# Shaping an antibody interface against a BrnT family toxin

The target is a BrnT family toxin from Nostocales.

Target sequence: MSELRFEWDERKAKSNEQKHGVSFNEAETVFYDENARLLYDPEHSLEEDRYILLGMSASLRLLLVCHLYQESQEVIRIISARKATKREHQQYQSFLS

Starting antibody Fv, numbered sequentially along each chain: VH: EVQLQESGPSLVKPSQTLSLTCSVTGDSVSGGIWSWIRKFPGNKLEYMGYIDLYGATNYHPSLKSRISITRDTSKNQYYLQLNSVTTEDTATYYCARGILDYWGQGTSVTVSS VL: DIVLTQSPATLSVTPGDSVSLSCRASQSVDDYLHWYQQKSHESPRLLIKYANRLHSGIPSRFSGSGSGTDFTLSINSVETEDFGMYFCQQWFGAPATFGGGTKLEIK

This is the structural model for those sequences.
């Protein structure tokens, strides 16, 4: 896999970790899960440049990572990350087949 | 306004490779999810697969051994390659964006000797 | 694969009738269920997204309901332009799958 470039707002990263128990350093590892899939969020899925990635972190937790892709700089900007729900675990299981 | 247009041969011989192009205007193929779908005679739709903004591909399991979806971001195009076709691959082929909110007009492909 | 079963296969109606089309999933797809219309010689057109959200530009006589495994597309007062094929489609699981379709035809 090619190296991916990540950025984020450090204040947002701290707030996210306090709220969800997920660091953005862990969240970036989800982008290397070959079974991860982009999801279209009904509220945000067709907005410019916002995406949700459902996948397994290097710490073996299933996460949803909301992010932007800045195509011209080829940089992923992480916006938020949280643990997957039970329904999202079921969804992920379908990616493995 | 987003527009998609399929192009390629209308007739392919069995065992050959079907190659189709989707040309996109009004949006960038380097963002989002870009799909190929086909409709068989009898109005049955099959979702074939997609390529996403990271270049990751996902294919229908029944096609996985012979399908390839690629893109050329400089031309704003993405492609379908289907190897070893048979008459059962005769269908109308569509390209589509995202949650399939924009579709191309479709291109009819017949696989016949 | 998640199987979507649409019923009835064919529905014959007179313009002005109100109808309901069924789509049932073999396992829960939450609200990741979309409805498409395809008229003769046209590409599919998105009608309803995420089970119950009317797509931009679609007449309000179309509506969607349901979640999980049972979904309904409703057309209030069918117009002559509404005849054609209707498909449901899920993107909860991989691969995405379509239902077999319901043909809406004039009686």
């Amino acid at each position: 896999m090619s190296e991916l470039r990540f950025e984020w707002d450090e204040r947002k990263a701290k707030s996210n970790e306090q709220k969800h128990g997920v660091s953005f350093n862990e969240a970036e590892t989800v982008f290397y899960d070959e079974n991860a899939r982009l999801l279209y969020d009904p509220e945000h899925s067709l907005e410019e440049d916002r995406y949700i990635l459902l996948g397994m972190s290097a710490s073996l937790r299933l996460l949803l990572v909301c992010h932007l892709y800045q195509e011209s700089q080829e940089v992923i900007r992480i916006i938020s990350a949280r643990k997957a729900t039970k329904r999202e675990h079921q969804q992920y299981q379908s990616f493995l087949s | 306004e987003v527009q998609l247009q399929e192009s390629g041969p209308s007739l392919v011989k069995p065992s050959q490779t079907l190659s189709l192009t989707c040309s996109v205007t009004g949006d960038s193929v380097s963002g989002g999810i870009w799909s190929w779908i086909r409709k068989f005679p009898g109005n049955k739709l099959e979702y074939m697969g997609y390529i996403d903004l990271y270049g990751a591909t996902n294919y229908h399991p029944s096609l996985k051994s012979r399908i390839s979806i690629t893109r050329d971001t400089s031309k704003n195009q993405y492609y379908l390659q289907l190897n070893s076709v048979t008459t059962e691959d005769t269908a109308t082929y569509y390209c589509a964006r995202g949650i399939l909110d924009y579709w191309g007009q479709g291109t009819s492909v017949t696989v016949s000797s | 694969d998640i199987v979507l079963t649409q019923s009835p296969a064919t529905l014959s109606v007179t313009p002005g009738d109100s109808v309901s089309l069924s789509c049932r999933a073999s396992q829960s797809v939450d609200d990741y269920l979309h409805w498409y219309q395809q008229k003769s010689h046209e590409s599919p057109r998105l009608l309803i997204k995420y089970a119950n959200r009317l797509h931009s530009g679609i007449p309000s006589r179309f509506s969607g309901s349901g979640s999980g495994t049972d979904f309904t597309l409703s057309i209030n007062s069918v117009e002559t332009e509404d005849f054609g094929m209707y498909f449901c489609q899920q993107w909860f699981g991989a691969p995405a799958t379509f239902g077999g379709g319901t043909k809406l035809e004039i009686k």

Every structure and every shift in binding described here is a prediction, not a measurement.

## Heavy-chain CDR-H1 and CDR-H2

What does heavy-chain Y54D, in CDR-H2, do to the starting design?

Predicted affinity falls sharply, and the starting design remains the running best. Heavy-chain Tyr54 nestles among target Phe31, Leu38, Tyr69 and Ile76 and hydrogen-bonds to target His67. The aspartate variant cannot be placed reliably on the target, probably because a short, charged side chain suits this largely hydrophobic patch poorly.

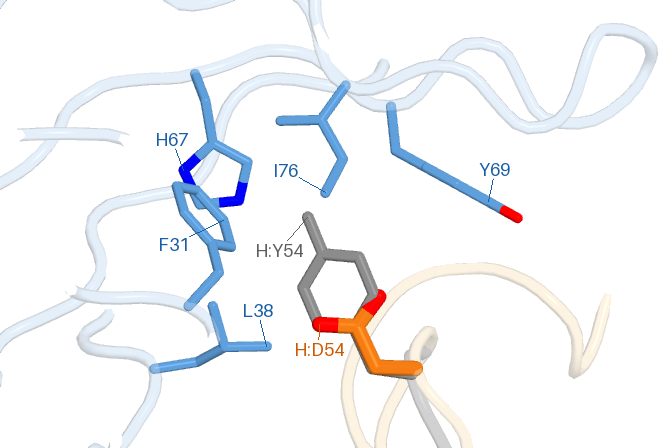
Heavy-chain Y54D laid onto the earlier pose, with the old side chain gray, the new one orange, and target Phe31, Leu38, His67, Tyr69 and Ile76 blue. The close-ups each come from a single predicted structure, whose polar contacts are dashed; the text goes by what most predictions agree on, which may be fewer bonds.

How does a variant with heavy-chain V29R and L53I fare?

Predicted affinity rises, and both changes are carried forward. In CDR-H1, Val29 has no stable contact, whereas Arg29 hydrogen-bonds to the backbone of target Leu46 and Glu47 and lies against Glu47 and Asp49, an acidic stretch suited to a positive charge. In CDR-H2, Ile53 keeps leucine's contacts with target Leu38, Tyr51 and Tyr69. Arginine's reach may outweigh contacts lost elsewhere, but neither change is tested alone.

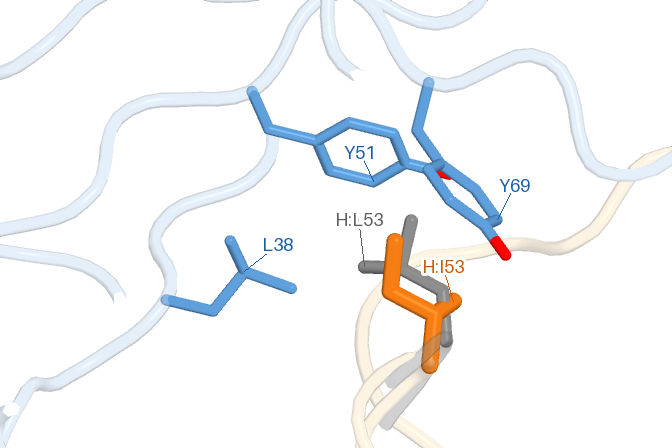
Heavy-chain L53I beside target Leu38, Tyr51 and Tyr69.

What follows from heavy-chain T57K, further along CDR-H2?

Predicted affinity rises, so Lys57 joins the running best. Neither threonine nor lysine holds a steady contact with the target. Heavy-chain Ile33 does gain packing against target Leu38 and a backbone hydrogen bond to Tyr40, but the changed residue's own contacts do not explain the improvement.

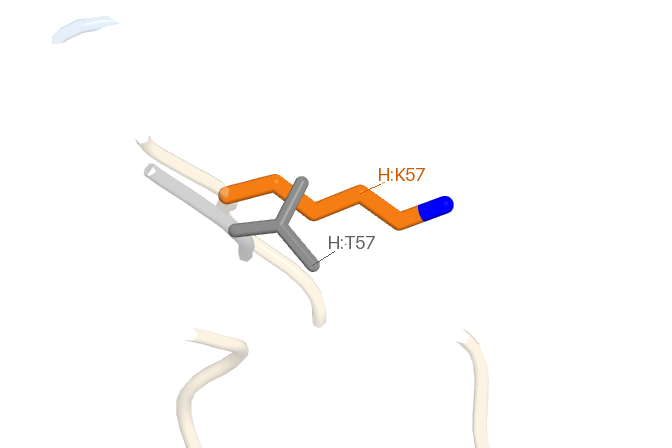
Heavy-chain T57K, with no target residue near enough to draw.

## Both chains around the target's Pro42 loop and C-terminal helix

What happens when heavy-chain Y50P is paired with light-chain Y50H?

The pair brings a steep fall in predicted affinity and is dropped. In CDR-H2, Tyr50 rests on target Phe95, a contact that proline loses. In CDR-L2, histidine still meets target Pro42 as tyrosine does. The pose shifts, and heavy-chain Ile33 lets go of target Tyr40. Proline may distort the backbone as well as removing a ring, though either change could contribute.

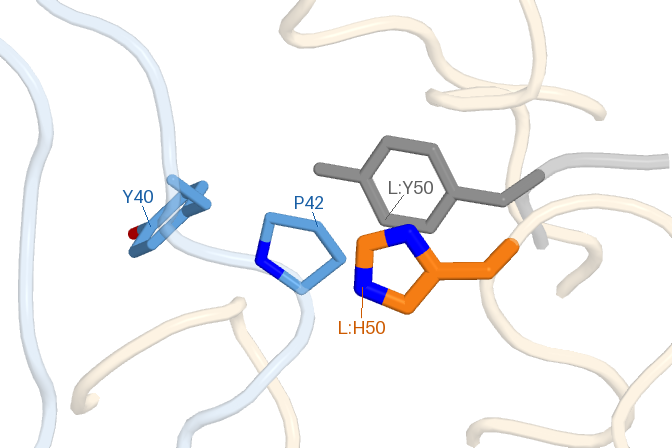
Light-chain Y50H near target Tyr40 and Pro42.

How do heavy-chain A56I and light-chain G93R affect the running best?

Predicted affinity falls a long way, and neither is kept. Ala56 in CDR-H2 only grazes target Glu34 and Ala36, while Gly93 in CDR-L3 brushes target Arg37, Ser94 and Phe95. Isoleucine now presses on target Ala36 and arginine on Ser94, but other light-chain contacts with target Arg87 and Gln91 disappear. Added bulk at one or both sites may unsettle the fit.

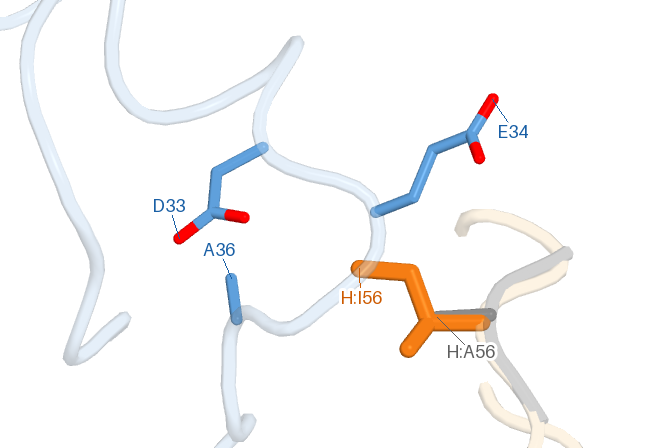
Heavy-chain A56I alongside target Asp33, Glu34 and Ala36.

Where does heavy-chain D101L with light-chain R53K lead?

It leads to a large fall in predicted affinity, so the running best stands. Asp101 in CDR-H3 touches target Leu46, whereas leucine finds no lasting partner. Arg53 in CDR-L2 lies against target Pro42 and hydrogen-bonds to its backbone, but the shorter lysine scarcely reaches it. The pose also shifts, suggesting that one or both original residues help seat this target loop.

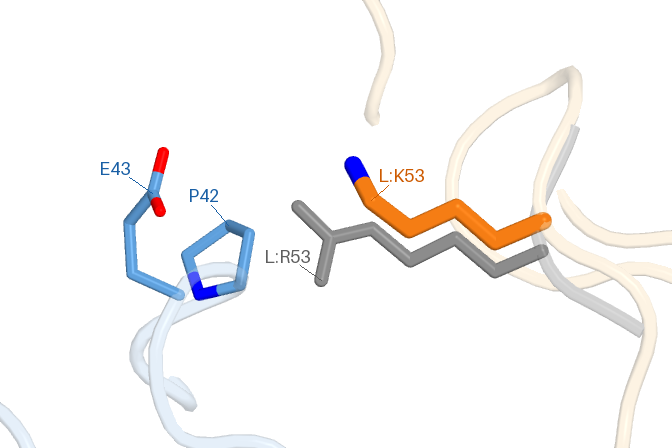
Light-chain R53K next to target Pro42 and Glu43.

What is the effect of heavy-chain N58M plus light-chain D30Q?

Predicted affinity falls, and the variant is set aside. Asn58 in CDR-H2 packs against target Phe95 and hydrogen-bonds to its backbone, while methionine lacks the amide and makes only glancing contact. In CDR-L1, Asp30's salt bridge to target Arg87 gives way to glutamine's packing and hydrogen bonds with the Arg87 backbone and target Gln90. In the shifted pose, the new contacts apparently fail to repay the losses.

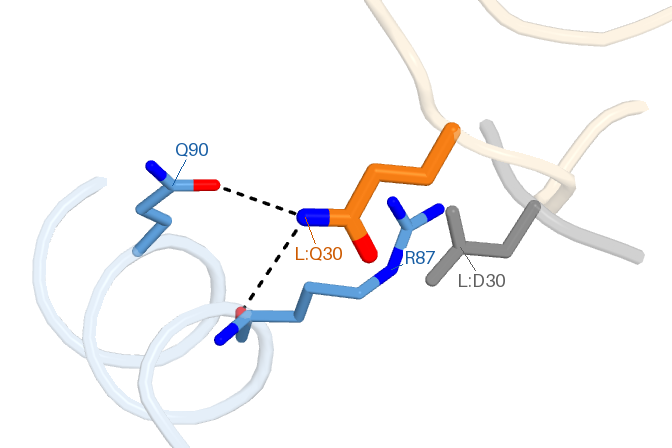
Light-chain D30Q with target Arg87 and Gln90.

## Light-chain CDR-L2 and the CDR3 loops

How does the design respond to light-chain Y50F and W91Q together?

Its predicted affinity falls, and the pair is not retained. In CDR-L2, Phe50 keeps tyrosine's contact with target Pro42 and adds Tyr40. In CDR-L3, Trp91 makes a backbone hydrogen bond to target Arg37, whereas glutamine merely skims target Gln91. Heavy-chain Tyr50 and Asn58 also lose hold of target Phe95, so the cost may extend across both chains.

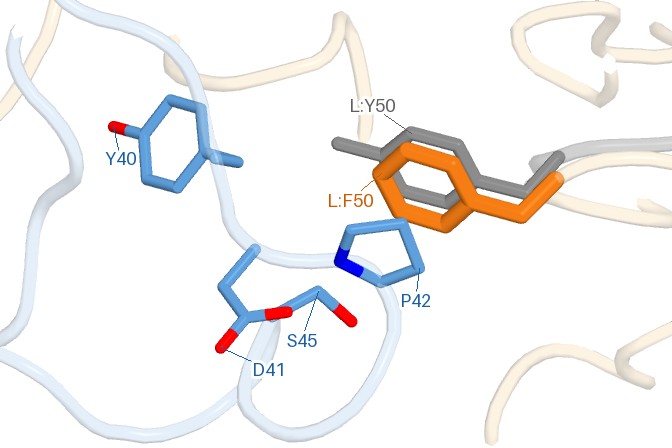
Light-chain Y50F in the paired variant, with target Tyr40, Asp41, Pro42 and Ser45.

And what does light-chain Y50F do alone?

Predicted affinity holds about level, and the running best keeps tyrosine. Either ring sits against target Pro42, so the hydroxyl seems dispensable. This points to W91Q as the likely cause of the previous fall. Backbone hydrogen bonds from light-chain Trp91 and Phe92 to target Arg37 vanish here at no clear cost, suggesting that tryptophan's bulk matters more than that bond.

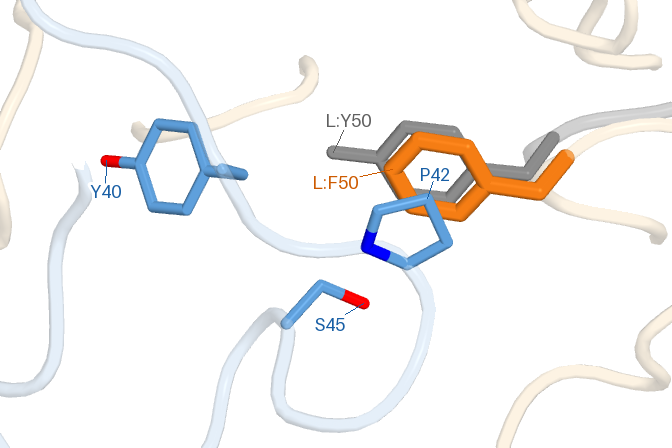
Light-chain Y50F alone, with target Tyr40, Pro42 and Ser45.

Which way does light-chain A94D, in CDR-L3, move the prediction?

Predicted affinity falls, and alanine stays. Aspartate preserves alanine's backbone hydrogen bond to target Ser94 and its packing against Phe95, and adds a salt bridge to target Arg37. However, heavy-chain Tyr50 and Asn58 come away from target Phe95. The new charge pair seems worth less than the neighboring contacts it disturbs.

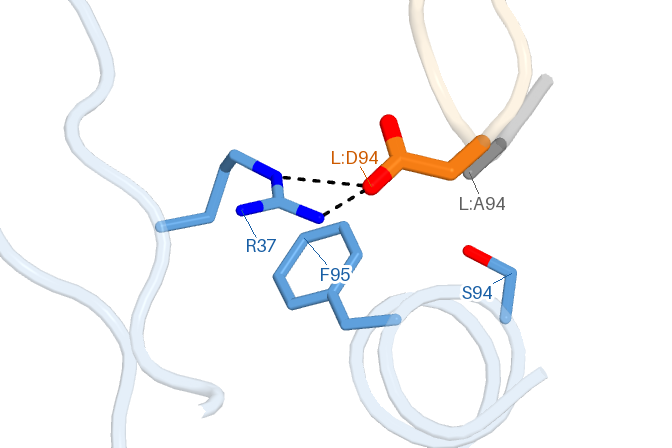
Light-chain A94D among target Arg37, Ser94 and Phe95.

What comes of light-chain F92R in the same loop?

A sharp fall in predicted affinity rules it out. Light-chain Phe92 lies against target Arg87 and Gln91. Arginine keeps the backbone hydrogen bond to target Gln91 and adds a hydrogen bond to Gln90, but loses the packing and the backbone bond to target Arg37. A positive charge beside target Arg87 is probably a poor substitute for a flat, neutral ring.

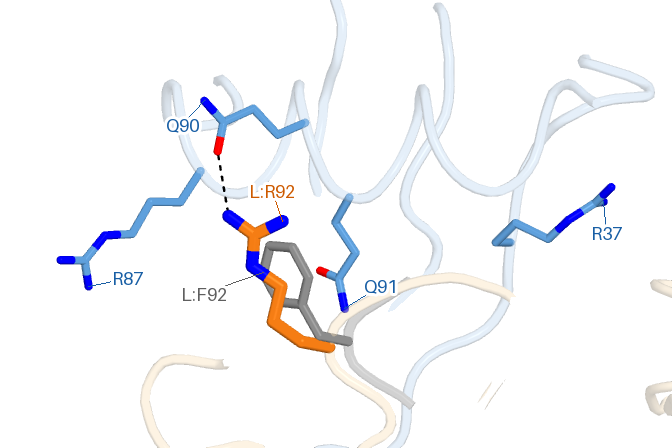
Light-chain F92R facing target Arg37, Arg87, Gln90 and Gln91.

How does heavy-chain G98D combined with light-chain F92W compare with the running best?

Predicted affinity rises, and both changes are adopted. In CDR-H3, Gly98 hardly meets target Tyr40, while Asp98 packs against Tyr40 and Pro42. Light-chain Trp92 retains phenylalanine's contacts and extends its larger ring system to target Gln90. Some packing is lost elsewhere, but light-chain Lys49 gains salt bridges to target Asp41 and Glu43, and light-chain His55 hydrogen-bonds to Glu43. Broader packing and charge pairing may both help, and the credit cannot be divided between the changes.

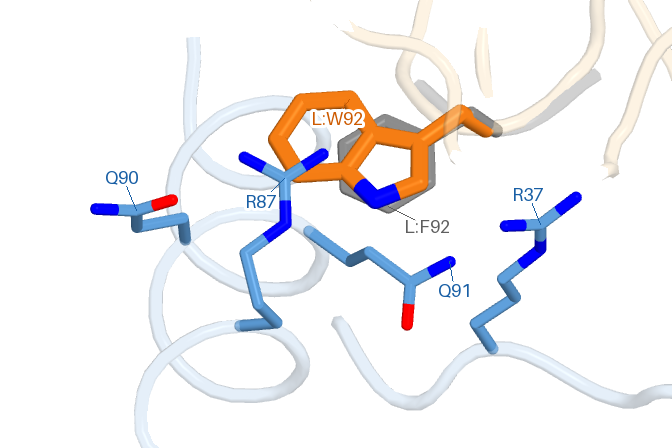
Light-chain F92W facing target Arg37, Arg87, Gln90 and Gln91.

## The CDR1 loops, CDR-H2 and CDR-L3

What happens with heavy-chain R29V, which restores the starting residue, together with heavy-chain A56G?

Predicted affinity falls, so Arg29 and Ala56 remain. In the running best, heavy-chain Arg29 hydrogen-bonds to the backbone of target Pro42, which valine's side chain cannot do. Glycine gives up alanine's faint contact with target Glu34 and Ala36. The pose shifts and the light-chain Lys49 salt bridges break. This fits a useful role for arginine, though again it is not isolated.

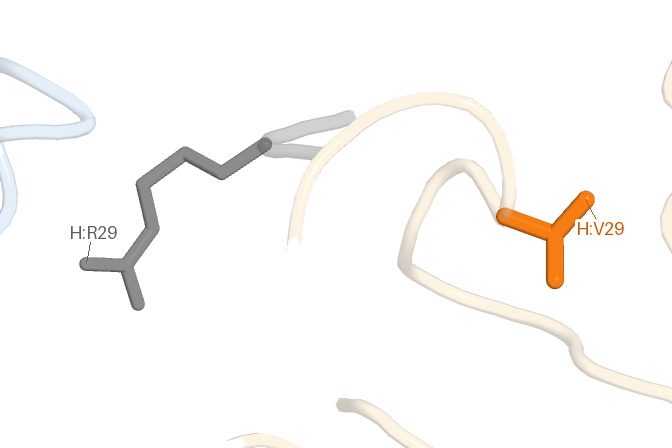
Heavy-chain R29V, with the old binder laid onto the new pose and no target residue close enough to draw.

What does light-chain S28R do in CDR-L1?

Predicted affinity is essentially unchanged, and serine is retained. The backbone hydrogen bond to target Arg87 survives, while serine's side-chain bond is replaced by a like charge close to that residue. The contacts do not explain why this costs so little, although a flexible arginine may be able to turn toward solvent.

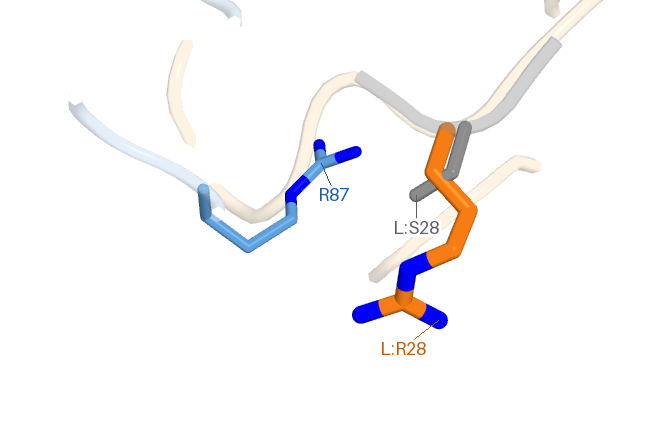
Light-chain S28R beside target Arg87.

How does a variant carrying heavy-chain Y54T and light-chain G93D fare?

Predicted affinity falls steeply, and neither change is kept. Threonine removes the CDR-H2 ring that contacts target Phe31, Leu38, His67, Tyr69 and Ile76. Aspartate adds bulk and charge where the CDR-L3 glycine just brushes target Ser94 and Phe95. No dependable pose emerges, so the new contacts are unknown, and earlier variants leave both changes under suspicion.

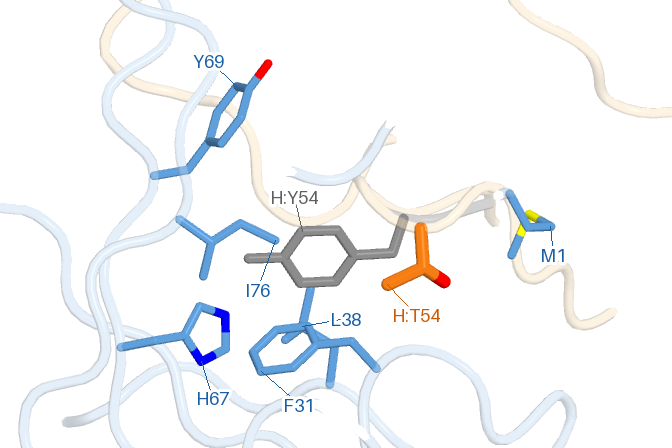
Heavy-chain Y54T with target Phe31, Leu38, His67, Tyr69 and Ile76.

## The whole interface

The best design overall carries heavy-chain V29R, L53I, T57K and G98D with light-chain F92W. Its predicted affinity is far above that of the starting design, and its interface is modelled with confidence.

Its sequence: VH: EVQLQESGPSLVKPSQTLSLTCSVTGDSRSGGIWSWIRKFPGNKLEYMGYIDIYGAKNYHPSLKSRISITRDTSKNQYYLQLNSVTTEDTATYYCARDILDYWGQGTSVTVSS VL: DIVLTQSPATLSVTPGDSVSLSCRASQSVDDYLHWYQQKSHESPRLLIKYANRLHSGIPSRFSGSGSGTDFTLSINSVETEDFGMYFCQQWWGAPATFGGGTKLEIK

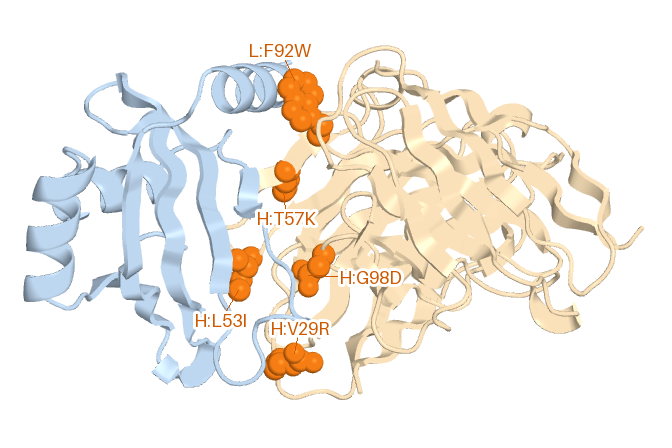
The whole final complex, with the target pale blue, the binder pale orange and side chains that differ from the start as orange spheres.

The predictions favor a binder that covers the target's hydrophobic patch around Leu38 and Tyr69, using heavy-chain Tyr54 supported by aliphatic side chains at heavy-chain positions 33 and 53. Along the target helix from Arg87 to Phe95, they favor large aromatics at light-chain positions 91 and 92, and alanine over aspartate at 94.

Paired changes suggest, less firmly, keeping light-chain Asp30 opposite target Arg87 and heavy-chain Tyr50 and Asn58 against target Phe95. At the target's acidic Pro42 loop, the favored arrangement includes heavy-chain Arg29 and Asp98 and light-chain Lys49. Heavy-chain Lys57 is favored without a steady contact of its own.

The predictions argue against replacing heavy-chain Tyr54 with a small polar residue, putting arginine at light-chain position 92, or enlarging heavy-chain Ala56 and light-chain Gly93 together. They also disfavor new hydrogen bonds or salt bridges that come at the expense of the packing around target Phe95.